# A helical minibinder on the surface of an Actinomadura cyclase

The surface that this minibinder covers on a cyclase from Actinomadura is built from strands and their neighbouring loops. Two valines and a proline offer small nonpolar footholds among many acidic side chains, and a helix at one edge presents a glutamate and two arginines. The binder, 90 residues long, lays two helices across this surface. All structures and binding outcomes described here come from computational prediction, not from measurement.

Target sequence: MGTITESVNVTVPVAVAYRQWTRSETFPRFMAGVREVRRIDEATTRWAARGGGVVREFDVTVVERLPQERIAWTSPDGPLHSGVVTFRRLDATTARVTVRLEFDPERIAARTGDRAGALTRRLKGDLQRFKRLVEGRARDVDGVTV

Starting binder: HYTAAQLRRMIRRARRAIMRLARRRYRVSKRLREQSGDDDARGRRGGRGGRPLSDAERERMRREIERLYRQIKRLMRQLYRLERELRRLQ

Co-folded model of the target and the binder:
């Protein structure tokens, strides 16, 4: 079992970062390879994502949702087995978002051809895109960003 | 010792079991959160949904969440092993 952890600091209140993460339909905007996320029920979403040149569908089920603190999930049929996103208030306008992913390196290699190092780079990129998304939306609402 | 067909069936069963446990963990966790001492957001209703959880009930639910977490981890490890075995047959 492999584990990776990456963080990003975002210049928005923790509540804003948390709410953005709960809007699952926006995941394609910042997660590389994710084509669509549809809600199946209160806890479960169905993902369509590209890996190894093929689009695959799989379900992600939330196992814990603590407002402004944590979202934990599992996906036994997806490319990754489980993960936790944590949200930490740094101050009134700044938060730290941390993602920890658990995976089987052999499943990742078999399904996508990727190694753990590539997964780390992808997660870092996804978090930087999340940062730009959530910070851009806050600026758009305030009317100070073009 | 297992055939590919047997392994696929075992894998499907493990995935379904994990999903059932995950949904249960979500429901228990949600109930614990909504029934905690911070239940002001529940609102007031003429037909009220019931009494707040006691400390003993909250502790039991916390223990169940932990048991479910451990069960899910065990089943995920079993799933890894079964998938590895299936890949070796192919």

At the start, the binder's first helix runs from target P76 and D77, past T61 and V63, to E42 and P67. Its second helix also meets target P76 and continues toward H81, E106 and R107. Each round applies its swaps to the best design so far, and every swap is in the binder.

## The strands and the proline loop

Round 1 makes R25Y/E83F, and the variant is expected to be a much weaker binder than the start. Binder R25 had rested against target V63, while binder E83 formed a salt bridge with target R107. Losing that charge pair is a plausible cost, but the variant has no reliable placement on the target, and the swaps cannot be separated.

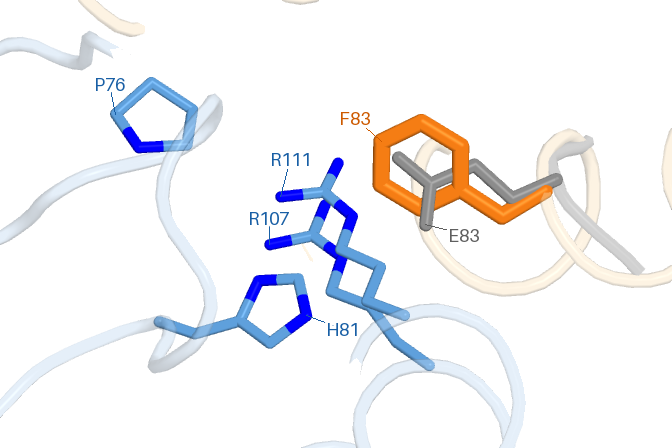
E83F overlaid on the earlier pose near target P76, H81, R107 and R111, with the old side chain gray, the new one orange and target residues blue. The close-ups each come from a single predicted structure, whose polar contacts are dashed; the description keeps to bonds found in a majority of the models.

Round 2, A22F/Y80W, is also predicted to give a far weaker binder. The binder's small A22 had sat against target T61, and its Y80 against target M1, H81 and D104. Both swaps add bulk where the surfaces already meet, so crowding may be the cause, though no dependable complex emerges to show it.

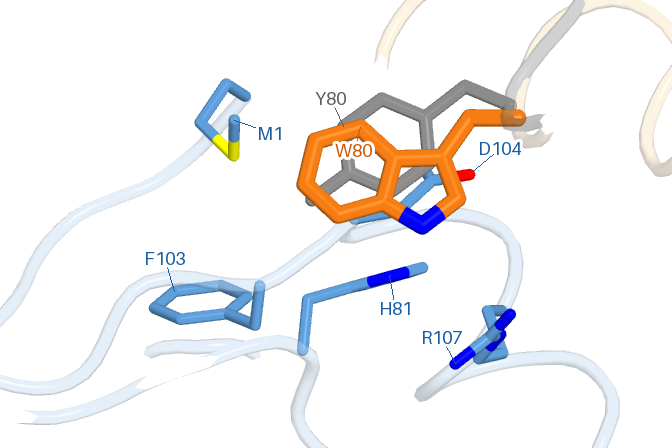
Y80W overlaid on the earlier pose, beside target M1, H81 and D104.

With R15Q/M19K in round 3, the design is expected to be a stronger binder, and both swaps are carried forward. Binder Q15 keeps the contacts with target P76 and D77 without holding a positive charge near target R107 and R111. Binder K19 touches target P76 as methionine did, and adds salt bridges to target D59 and D77. Either change could improve the charge match, and together they apparently outweigh a lost bridge between binder R23 and target D41.

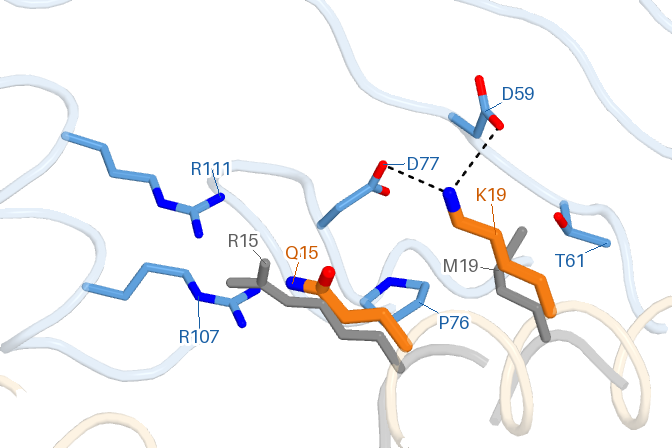
R15Q and M19K among target D59, P76, D77, R107 and R111.

Round 4 tries Q15L/R23H, for which the prediction is a weaker binder than the new best design. Binder L15 retains glutamine's partners. Binder H23 forms a hydrogen bond to target T44 and leans on T61, both of which arginine only grazed. Meanwhile binder K19 stops packing against target D59, so the new hydrogen bond may come at a price elsewhere.

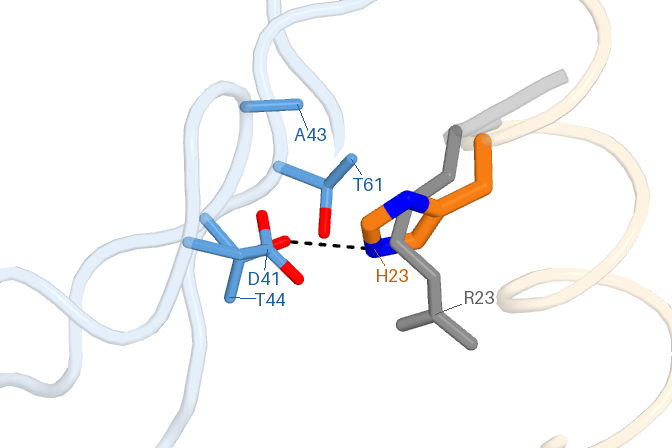
R23H beside target D41, A43, T44 and T61.

A22I/R25K, in round 5, is expected to make a much weaker binder. The original side chains met target T61 and V63 respectively, and the variant cannot be placed with confidence. Since lysine preserves the charge, suspicion falls on the larger residue at binder position 22, as in round 2, although neither round tests that position alone.

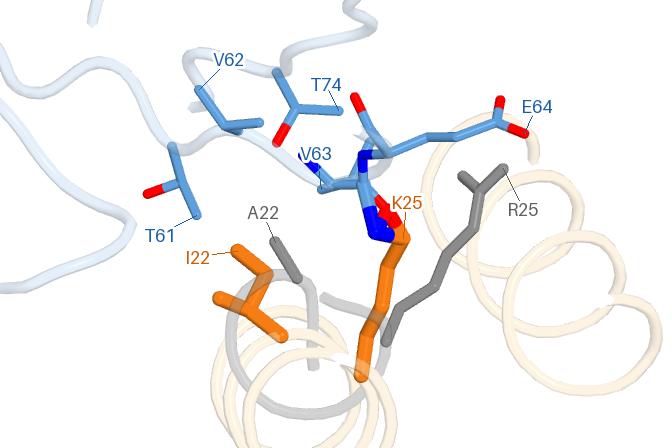
A22I and R25K near target T61, V62, V63 and E64.

Round 6 introduces Q15N/R84Y, and a far weaker binder is again predicted. Asparagine, one methylene shorter than glutamine, keeps target P76 but no longer reaches D77. Binder position 84 only brushes target E106 before and after. Shorter reach may matter, but this small change in contacts hardly explains so large a drop.

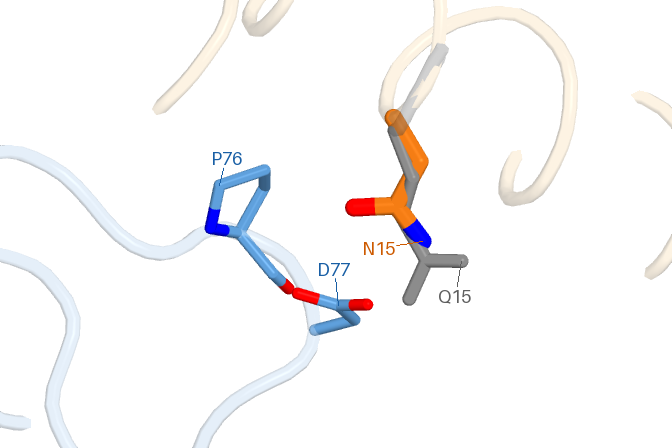
Q15N beside target P76 and D77.

## The valine patch and the flanking glutamates

In round 7, R25L/Y26S yields what is expected to be a much weaker binder. Binder L25 still covers target V63. Binder Y26, however, had spread over target E42, A43, V62 and V63 and hydrogen-bonded to R65, whereas serine scarcely reaches the surface. Binder K19 also loses its packing against target D59. The missing ring is the likeliest cause.

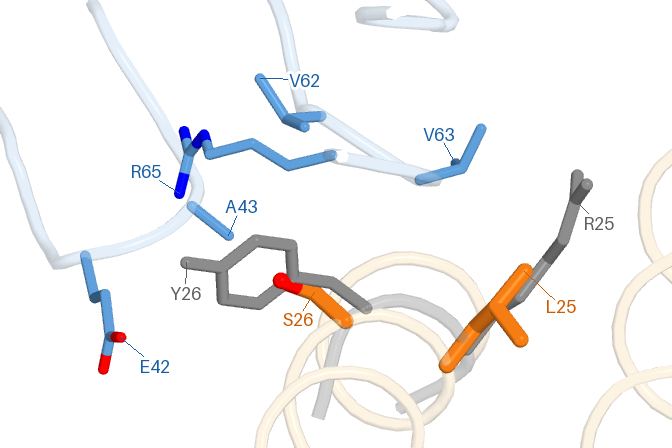
Y26S and R25L with target E42, A43, V62, V63 and R65.

The K30H/R87H variant of round 8 is predicted to be a weaker binder. Two salt bridges disappear, from binder K30 to target E42 and from binder R87 to target E106. Histidine is shorter and mostly uncharged at neutral pH, which probably makes it a poor partner for these glutamates.

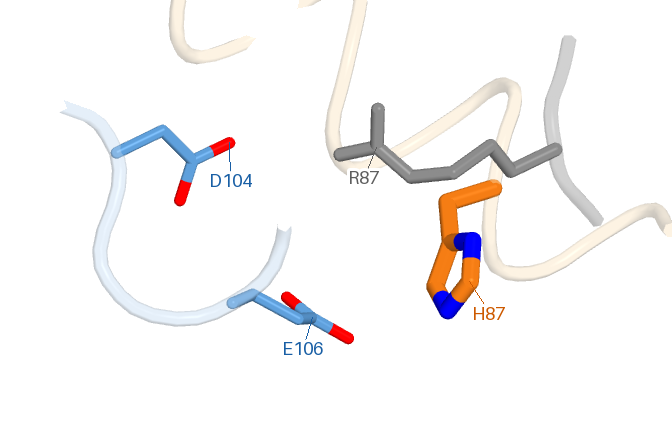
R87H near target D104 and E106.

Round 9 combines Y26W/K30H, and the expected result is a far weaker binder. Tryptophan covers the same target residues as tyrosine but lacks the hydrogen bond to target R65, and binder H30 again gives up the bridge to target E42. Binder R25 loses contact with target V63, while binder R23 regains its bridge to target D41. The larger ring may shift the helix, adding to any cost of the histidine.

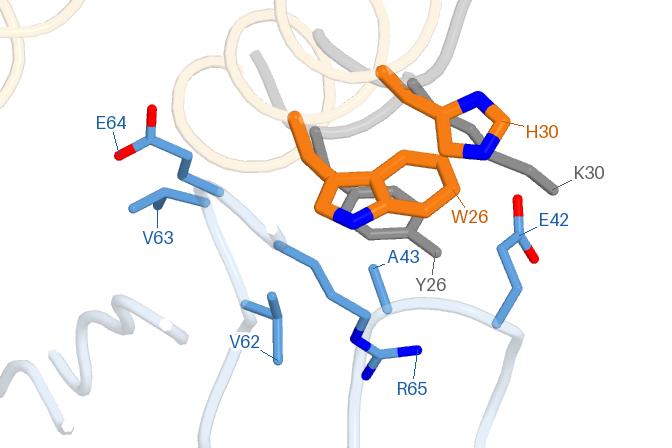
Y26W and K30H with target E42, A43, V62, V63 and R65.

After R25L/R62Y in round 10, predicted binding is about the same, and the swaps are not kept. Leucine contacts target V63 as arginine did, and binder position 62 has no lasting contact with the target in either form. Position 25 thus seems not to need a charge, which strengthens the case against Y26S in round 7.

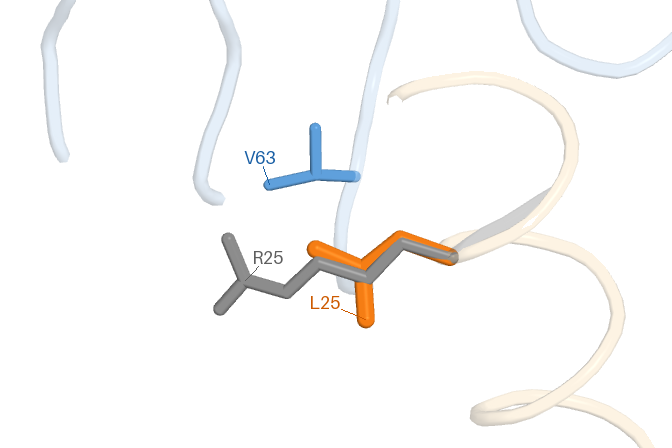
R25L against target V63.

## The proline loop and the charged helix

Round 11 makes Q15M/R87T, giving a design expected to be a much weaker binder. Binder Q15 had lain against target P76 and D77, and binder R87 had paired with target E106. Threonine cannot supply that charge and methionine lacks glutamine's polar amide, but with the variant's placement uncertain, the cause stays open.

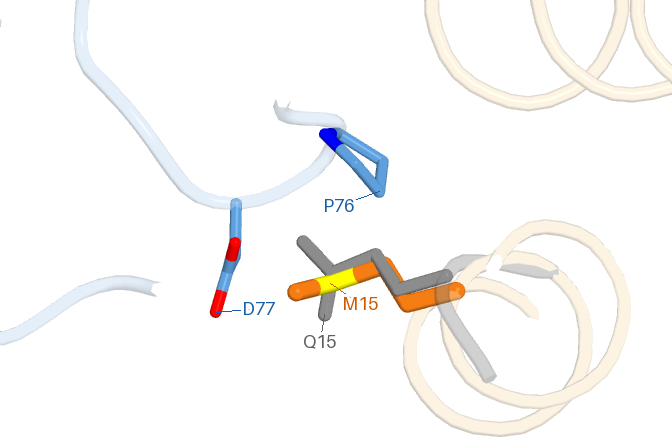
Q15M overlaid on the earlier pose, beside target P76 and D77.

For I18H/E83L in round 12, the prediction is likewise a far weaker binder. Binder I18 had given target P76 a nonpolar partner. Binder E83, although close to the like-charged target D104, had bridged to target R107 and R111. No reliable complex is found, perhaps because one swap brings polarity to the proline and the other takes the counter-charge from the arginines.

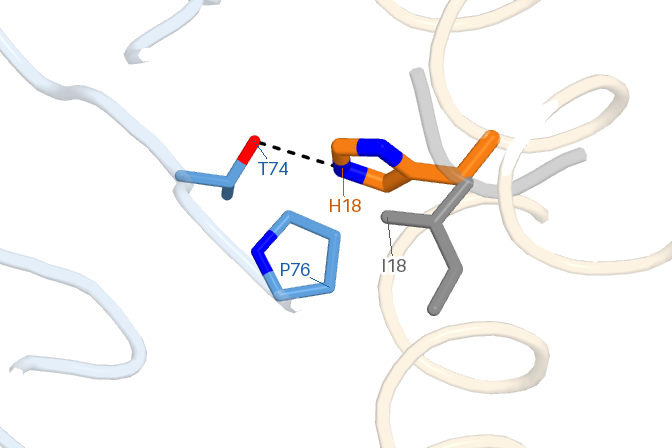
I18H near target T74 and P76.

## The strand around V63 and the neighbouring loops

Round 13 brings R25I/S29N, which is expected to make a stronger binder and becomes the best design so far. Binder I25 keeps the contact with target V63. Where serine only skimmed the strand, binder N29 hydrogen-bonds to the backbone of target V63 and rests against E64. Binder Y69 now joins in on target V63, while binder R33 loses its hydrogen bond to the backbone of target R65. A closer fit around the valine plausibly explains the gain, with the credit belonging to the pair.

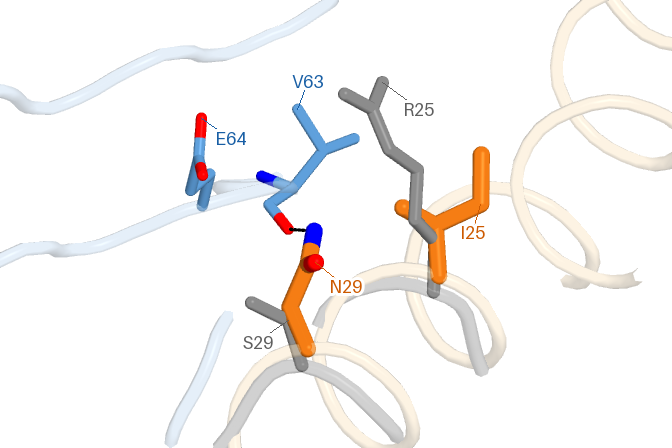
S29N and R25I beside target V63 and E64.

R33Y/R58K, in round 14, leaves expected binding essentially unchanged and is not adopted. Binder Y33 adds target L66 to the existing contact with P67, and binder position 58 makes no steady contact either way. Extra coverage at this edge appears to bring little.

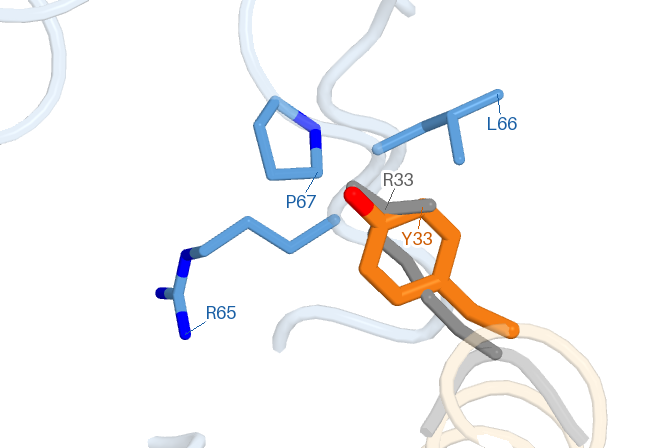
R33Y near target R65, L66 and P67.

Round 15 tests K19F/Y80E, and a much weaker binder is predicted. Phenylalanine cannot reproduce the bridges from binder K19 to target D59 and D77. Glutamate replaces the ring that lay against target M1, H81 and D104, and would put a negative charge near that aspartate. Either could be harmful, and the variant has no trustworthy pose to distinguish them.

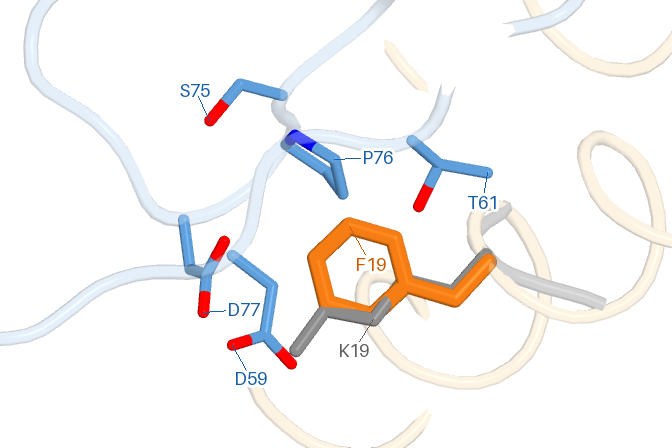
K19F overlaid on the earlier pose, near target D59, P76 and D77.

With Y26F/R33Y in round 16, the design is expected to be about as strong a binder as before, so neither swap is kept. Binder F26 loses the hydrogen bonds to target E42 and R65 but still lies across the valine patch, and binder Y33 maintains contact with target P67. The ring at position 26 therefore seems to matter more than its hydroxyl.

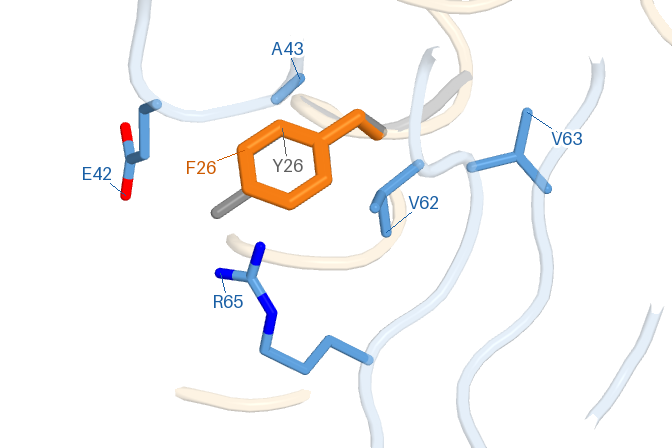
Y26F with target E42, A43, V62, V63 and R65.

Round 17, R23N/Y26W, is predicted to produce a weaker binder. Binder position 23 remains at the fringe of the interface. Binder W26 covers the same patch as phenylalanine did and loses the same hydrogen bonds. Because that loss was tolerated in round 16, tryptophan's size or shape is the more likely problem, though R23N may contribute.

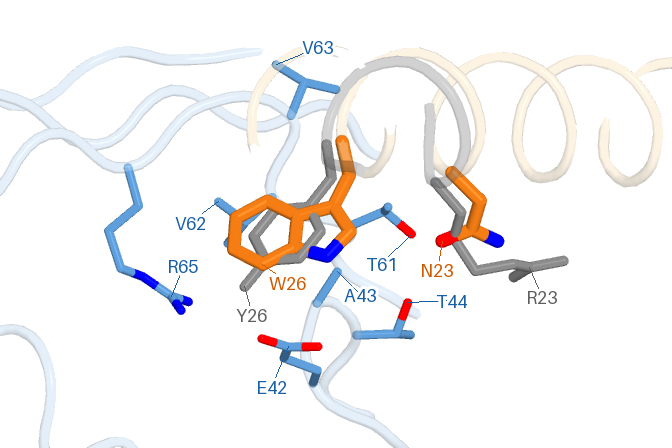
Y26W and R23N with target E42, A43, T44, T61, V63 and R65.

In round 18, I25L/M76F is expected to give a far weaker binder. Binder I25 had touched target V63, and binder M76 had fitted against target P76 and H81; the variant's position is unresolved. Leucine was tolerated at position 25 of an earlier design, which points tentatively to the rigid phenyl ring replacing a flexible methionine.

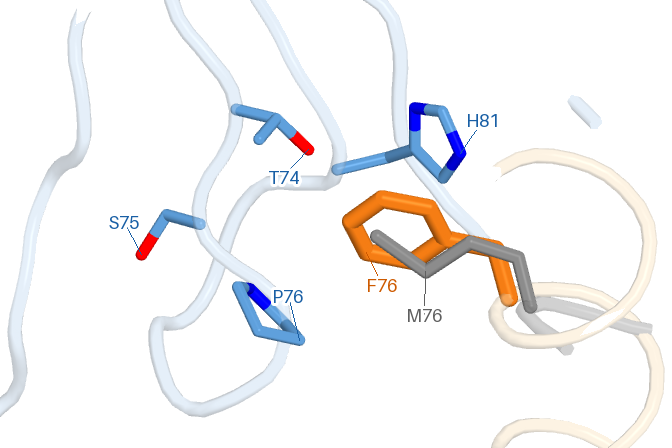
M76F overlaid on the earlier pose, near target T74, S75, P76 and H81.

## The interface as a whole

The best design overall is that of round 13. It carries R15Q/M19K/R25I/S29N, has a confidently modelled interface, and is expected to be a much stronger binder than the start.

Final binder: HYTAAQLRRMIRRAQRAIKRLARRIYRVNKRLREQSGDDDARGRRGGRGGRPLSDAERERMRREIERLYRQIKRLMRQLYRLERELRRLQ

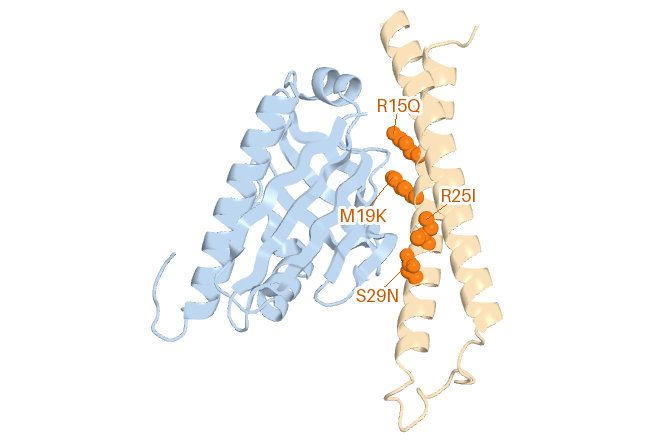
The final complex, with the target pale blue, the binder pale orange and the side chains that differ from the start as orange spheres.

Around target P76, the predictions favor nonpolar contacts from binder I18, M76 and L79, flanked by a neutral glutamine at position 15 and a lysine at 19 that reaches target D59 and D77. Along the strands, they favor a small residue at binder position 22, isoleucine at 25 together with a backbone-binding asparagine at 29, and tyrosine or phenylalanine at 26. Toward the edges, they favor keeping binder Y80 and matching the local charges: binder K30 to target E42, binder E83 to target R107 and R111, and binder R84 and R87 to target E106.

The predictions disfavor designs that add bulk at binder positions 22 or 76, put serine or tryptophan at 26, or remove the salt bridges at 19, 30, 83 or 87. Because the swaps come in pairs, each of these preferences for a single position remains an inference.